Mutations in a minibinder against a PepSY domain

The target was a PepSY domain-containing protein from Alphaproteobacteria.

Target sequence: MRNVLIAAAALGLLATPTMVQAQDPVTEEQAISIAERHGMVRLKDVDREDYGWEVEGWTADGREIEVEINHDGTVREIDIDDD

Starting binder sequence: SQIERQQYNLARGRYERARRKLLKIQRQIRQNPGLRQNPAVMAKLRDLQARFRLKARQLRAATIALRRSQ

Folding the sequences together gives this model.
């Protein structure tokens, strides 16, 4: 039953980001995925910036999180605040 | 229209976030004036100012578009 957990698409996604790092800037969807890897569980906004993307949302415990992502997929800054 | 209202709401939220970041670093510099001699801090300040001005322009444009749609 690992095909549900692994989903060959997930492995393909890992290979795909590698190819993106080699040539193409990260997409909006990839930026959302990167923010999710850093703890975002609910999306609020994704904004295009000259450096890449600014992704806003919430963590599982309800804190607001912002992730700034460069065009090459590296994280520029992470900010997690309480309300 | 509904589209113009949605775009206005997005632009306003982005403007408010850029404004909060700019005010935060300005307050830090006011409380610790020696930070003006730190090149990384001053570069960050200039970046946040530029982003704030951009978001302000985008909000102004969205406001005008919303008013014209009514």
């Amino acid at each position: 039953m690992r095909n549900v957990l692994i989903a060959a698409a997930a492995l393909g996604l890992l290979a795909t980001p590698t190819m993106v790092q080699a040539q193409d800037p990260v997409t909006e969807e990839q930026a959302i995925s990167i923010a999710e890897r850093h703890g975002m569980v609910r999306l609020k906004d994704v904004d295009r910036e000259d450096y890449g993307w600014e992704v806003e949302g919430w963590t599982a415990d309800g804190r607001e999180i912002e992730v700034e992502i460069n065009h090459d997929g590296t994280v520029r800054e992470i900010d997690i605040d309480d309300d | 229209s509904q589209i113009e209202r949605q775009q206005y709401n997005l632009a306003r939220g982005r403007y408010e976030r850029a404004r909060r970041k700019l005010l935060k670093i300005q307050r830090q510099i006011r409380q610790n004036p020696g930070l003006r001699q730190n090149p990384a801090v001053m570069a960050k300040l200039r970046d946040l100012q530029a982003r704030f001005r951009l978001k302000a322009r985008q909000l102004r444009a969205a406001t005008i578009a919303l008013r014209r749609s009514q």

All structures and effects described here came from computation, and none was measured in an experiment.

The first mutant carried G13L in helix 1 of the binder, where the glycine had no lasting contact with the target. It was predicted to bind far worse than the starting design, which remained the baseline. The mutant could not be placed reliably on the target, so no contacts were available to explain the loss.

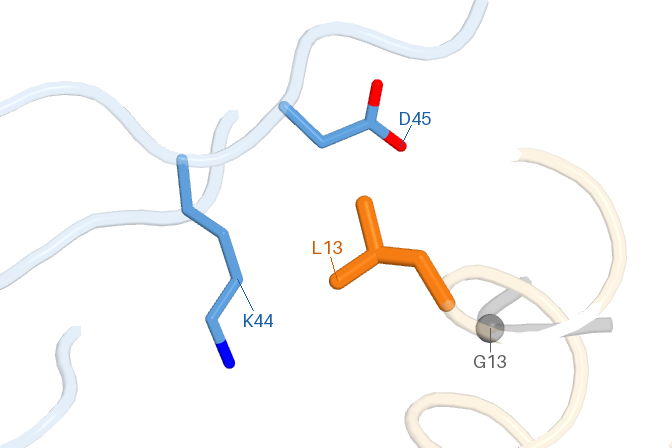
G13L is shown near target K44 and D45, with the old side chain in gray, the new one in orange and target residues in blue. Dashes in these pictures mark polar contacts in a single prediction; some don't hold up in repeat predictions, and the text doesn't count them.

R17H in helix 1 was paired with D47W in helix 3. Binder R17 had formed salt bridges with target E54, E56 and E66, and binder D47 with target R76. The modelled interface deteriorated, and the binding mode became uncertain. Histidine is short and mostly neutral, and tryptophan is uncharged, so either mutation could have cost a charge pairing.

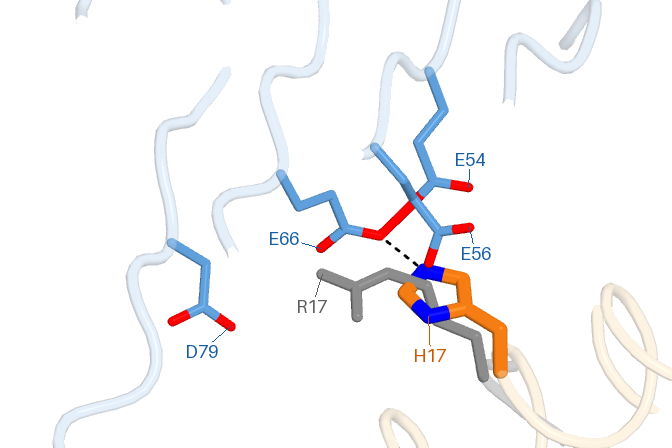
R17H is shown with target E54, E56, E66 and D79.

R51G removed a helix 3 side chain that rested against target Y51, close to the like charge of target R76. Predicted binding was worse, with no dependable placement. Any relief from repulsion was probably outweighed by the lost packing or by glycine's tendency to loosen a helix.

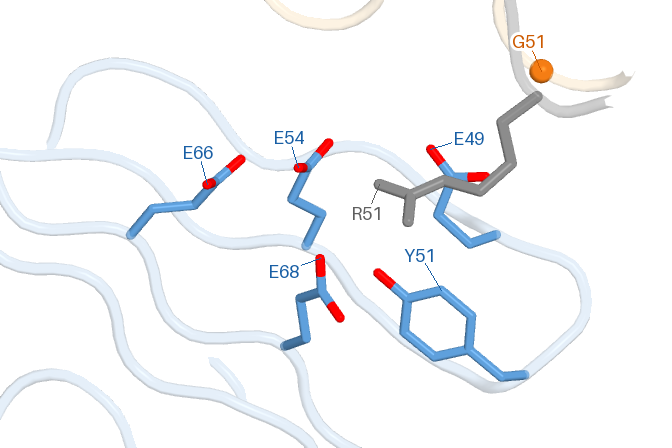
R51G is shown with target E49, Y51, E54, E66 and E68.

R14P, R20K and K21Y came together in helix 1. R14 had bridged target D45 and D47 and hydrogen-bonded to the backbone of target V46. K21 had paired with target E54, E66 and E68, while R20 had no regular partner. This mutant was predicted to bind far worse and found no settled position. Lost positive charges and a helix-breaking proline were both plausible causes.

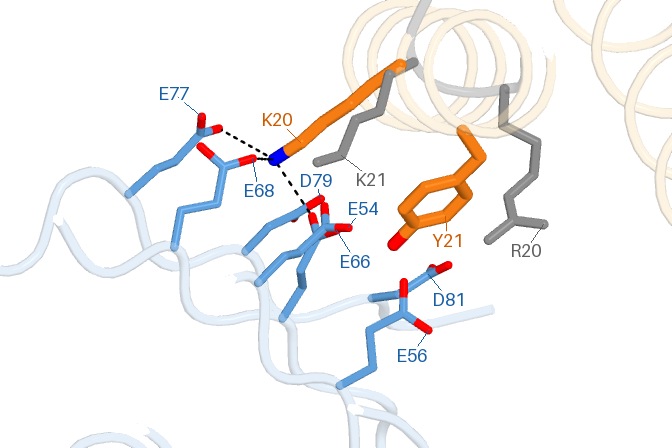
K21Y and R20K are shown with target E54, E56, E66, E68, E77, D79 and D81.

R14H changed only the arginine that engaged target D45, V46 and D47. The modelled interface deteriorated, leaving the docking in doubt. This suggested that the acidic strand needed arginine's reach or full positive charge, neither of which histidine supplies.

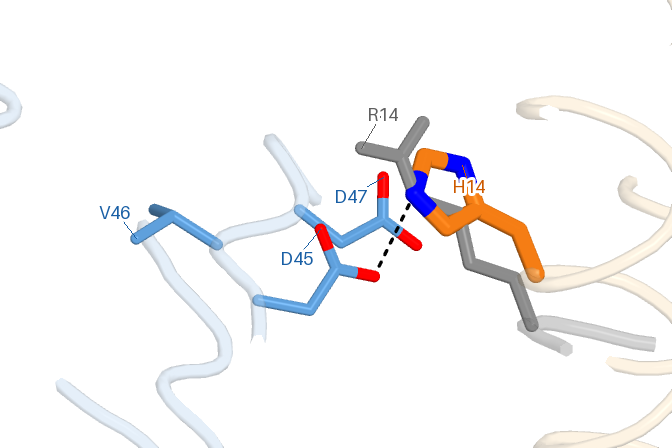
R14H is shown with target D45, V46 and D47.

L10E replaced a helix 1 leucine that only grazed target D45. Predicted binding was essentially unchanged, and the baseline stayed. The glutamate found no partner, and binder R17 lost its salt bridge to target E66. Position 10 seemed peripheral enough to tolerate an acid.

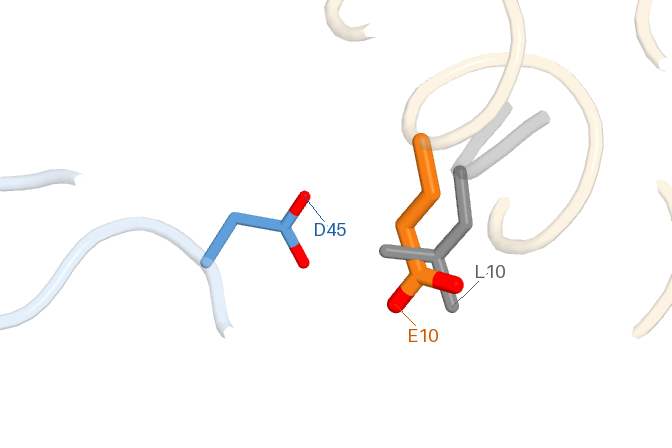
L10E is shown with target D45.

A50F enlarged a helix 3 residue that had no persistent contact with the target. The modelled interface improved, and this mutant became the baseline. The phenylalanine also stayed clear of the target. It may have steadied the binder's own helices, but the contacts did not explain the gain.

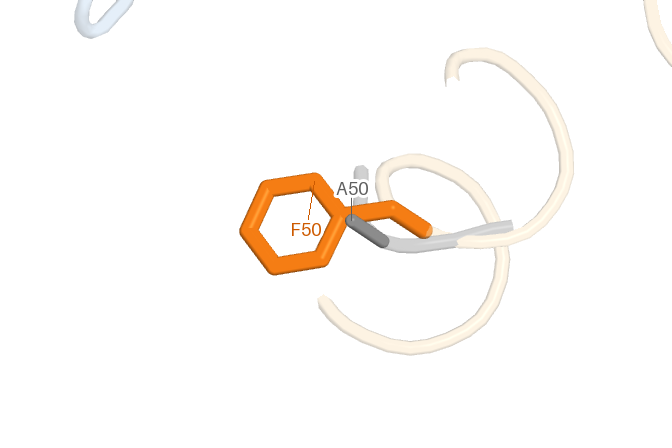
A50F is shown, with no target residue near enough to draw.

I25L exchanged one hydrophobic side chain for another at a helix 1 position off the interface. The prediction hardly moved, and the mutation was not kept. Leucine made no lasting target contact either, consistent with a conservative swap.

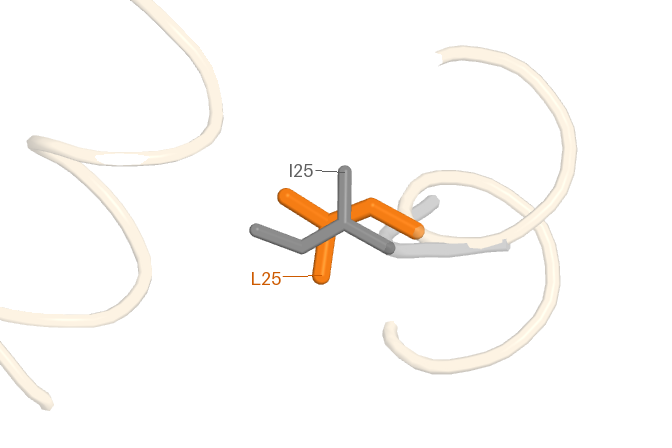
I25L is shown, with no target residue within drawing range.

G13L was then made in the baseline containing F50, where the glycine still lacked a target partner. Binding was again predicted to be far worse, and no reliable complex emerged. F50 was evidently not enough to accommodate the leucine.

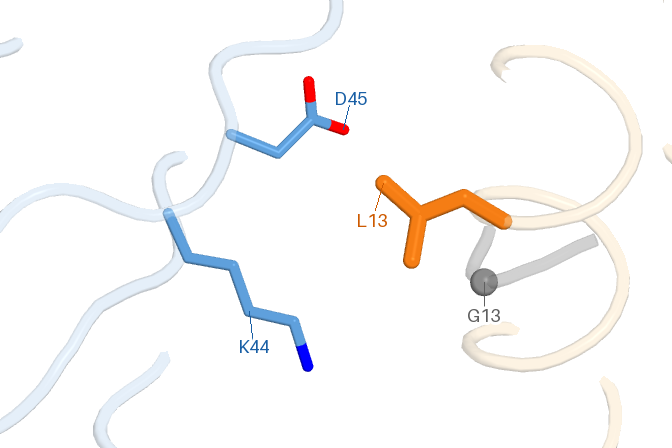
G13L is shown with target K44 and D45.

The next mutant combined G13L with E16G, one turn along helix 1. Neither original residue held on to the target. The modelled interface deteriorated sharply, and the binder's position was unresolved. Removing the glutamate, although it reduced negative charge near an acidic target, did not offset the leucine.

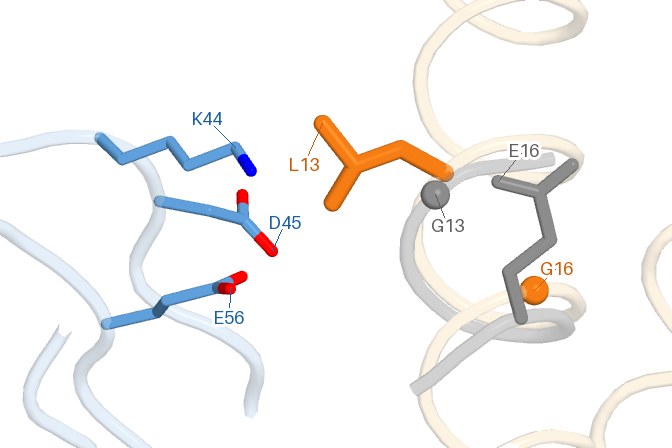
G13L and E16G are shown with target K44, D45 and E56.

R17Y, K21L and R51M replaced basic residues on both helices. In this baseline R17 paired with target D45, E54, E56 and E66, and K21 with target E54, E66 and E68. R51 bridged target E49 and D50 while lying against Y51. Predicted binding was far worse, without a trustworthy arrangement of the chains. The replacements offered bulk but no charge, which probably left the target's carboxylates unpaired.

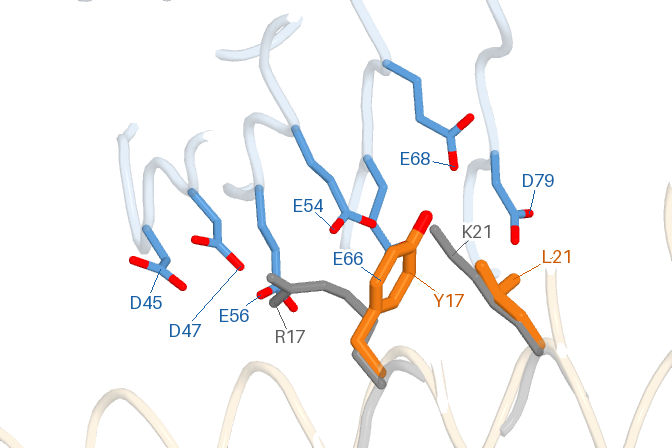
R17Y and K21L, laid onto the earlier design's pose, are shown with target D45, D47, E54, E56, E66, E68 and D79.

Q7R, G13L and E16G were combined in helix 1, all at positions without stable target contacts. This mutant was predicted to bind better, and all three mutations joined F50 in the baseline. L13 now leaned against target D45, while R7 and G16 had no partners. Only Q7R separated it from the G13L and E16G double mutant, so the arginine made the difference in this setting. Long-range attraction to the acidic target was a possible reason, although no direct contact showed it. A mutation's effect can thus depend strongly on the rest of the sequence.

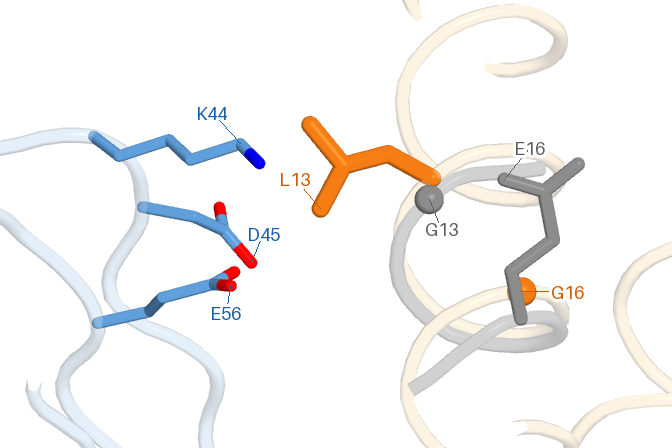
G13L and E16G are shown with target K44, D45 and E56.

L10H and R20I altered a leucine that brushed target D45 and an arginine that by now formed a salt bridge with target E56. The modelled interface deteriorated greatly, and no clear binding mode remained. Since position 10 had earlier tolerated glutamate, losing R20 was the likelier cause, but histidine was not tested alone.

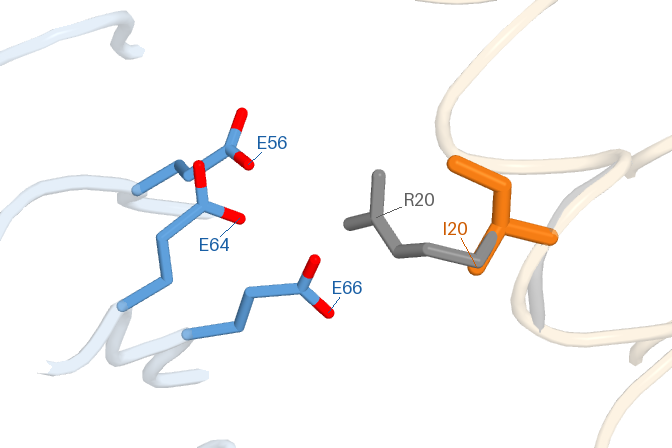
R20I, laid onto the earlier design's pose, is shown with target E56, E64 and E66.

R20Q and R51A removed the arginine paired with target E56 and the one contacting target E49, D50 and Y51. The prediction was for much weaker binding, with the placement uncertain. Both mutations gave up positive charge. The result agreed with that of R51G, though a share for R20Q could not be excluded.

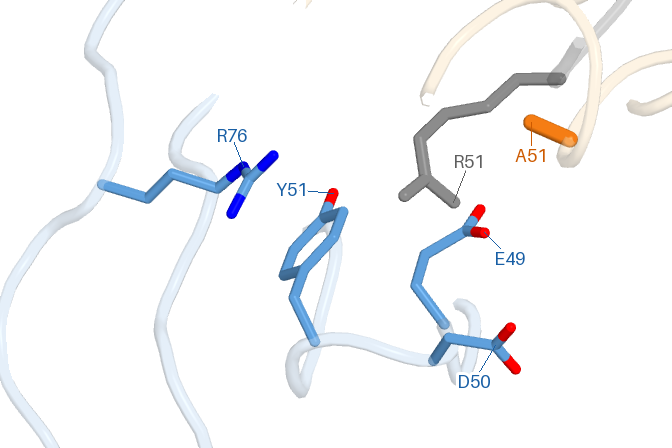
R51A is shown with target E49, D50, Y51 and R76.

Q6I in helix 1 and L54M in helix 3 changed residues that did not regularly touch the target. Predicted binding improved, and both were carried into the baseline. Neither new side chain gained a target contact, and binder R20 lost its bridge to target E56, so that pairing was apparently dispensable. The contacts explained neither the gain nor which mutation produced it.

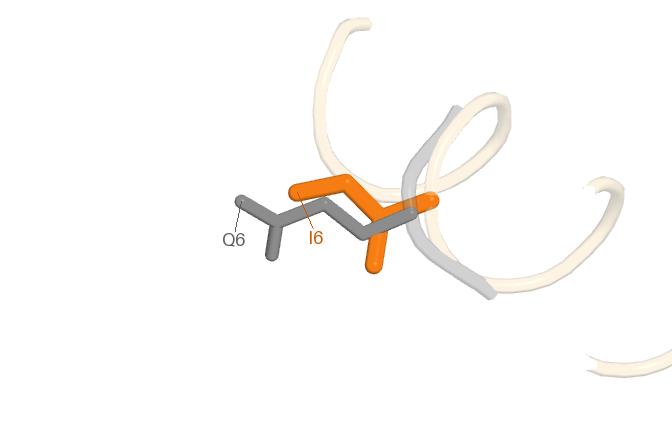
Q6I is shown, with no target residue close enough to draw.

K21R and D47Q changed the binder lysine paired with target E54, E66 and E68 and the binder aspartate paired with target R76. The modelled interface deteriorated severely, and the complex was poorly defined. Arginine kept the charge but may have fitted the glutamate cluster badly. Alternatively, the neutral glutamine may have cost the hold on R76.

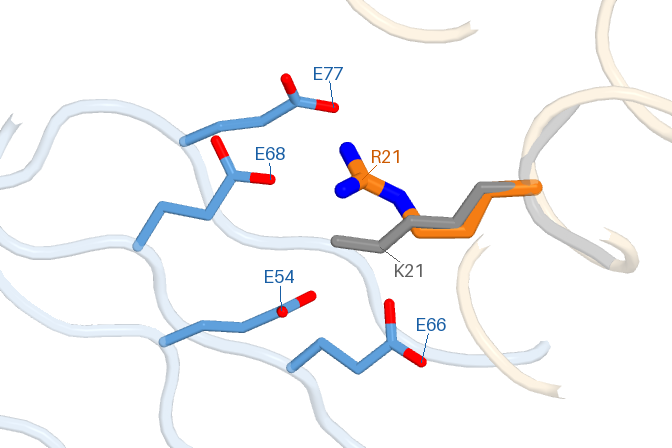
K21R, laid onto the earlier design's pose, is shown with target E54, E66, E68 and E77.

R14Q, R17I and K55H were made together. R14 had bridged target D45 and D47, R17 target D45, E54 and E56, and K55 in helix 3 target D47 and E49. This mutant was predicted to bind far worse and could not be docked with any certainty. Stripping positive charge from opposite these acids was the probable cause, though the individual shares were unknown.

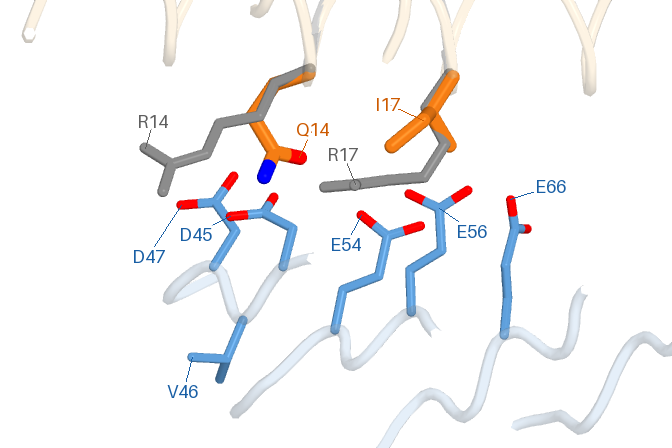
R17I and R14Q, laid onto the earlier design's pose, are shown with target D45, V46, D47, E54, E56 and E66.

The best design overall carried Q6I, Q7R, G13L, E16G, A50F and L54M. It was predicted to bind far better than the start, with a confidently modelled interface.

Final binder sequence: SQIERIRYNLARLRYGRARRKLLKIQRQIRQNPGLRQNPAVMAKLRDLQFRFRMKARQLRAATIALRRSQ

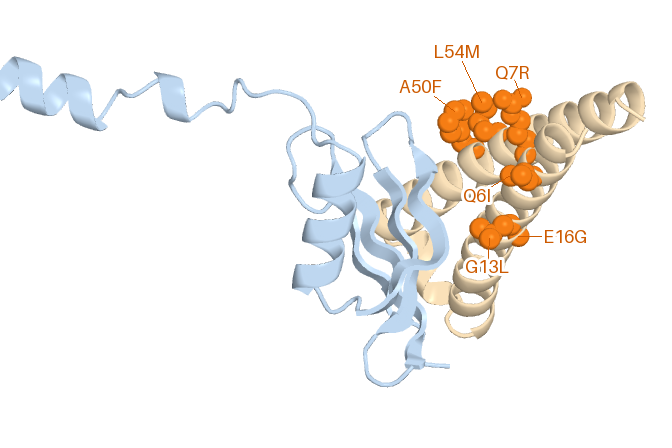
The final complex is shown with the target in pale blue, the binder in pale orange and the side chains that differ from the start as orange spheres.

For this target, the predictions favored long, positively charged side chains facing its acidic strands and loop. On binder helix 1, these were R14 against target D45 and D47, R17 against D45, E54 and E56, K21 against E54, E66 and E68, and K24 against D79. On helix 3, K44 met target E68 and E77, R51 met E49, D50 and Y51, and K55 met D47 and E49. Binder D47 supplied an acid for target R76. Single mutants supported the arginines at 14 and 51, while the case for the others rested on combined mutations or contacts alone.

The predictions argued against neutral replacements at these charged positions, proline within helix 1, and leucine at 13 on its own, since it was favored only alongside R7 and G16. The modelled gains came from keeping the charged contacts and varying residues around them, most of which had no lasting contact with the target.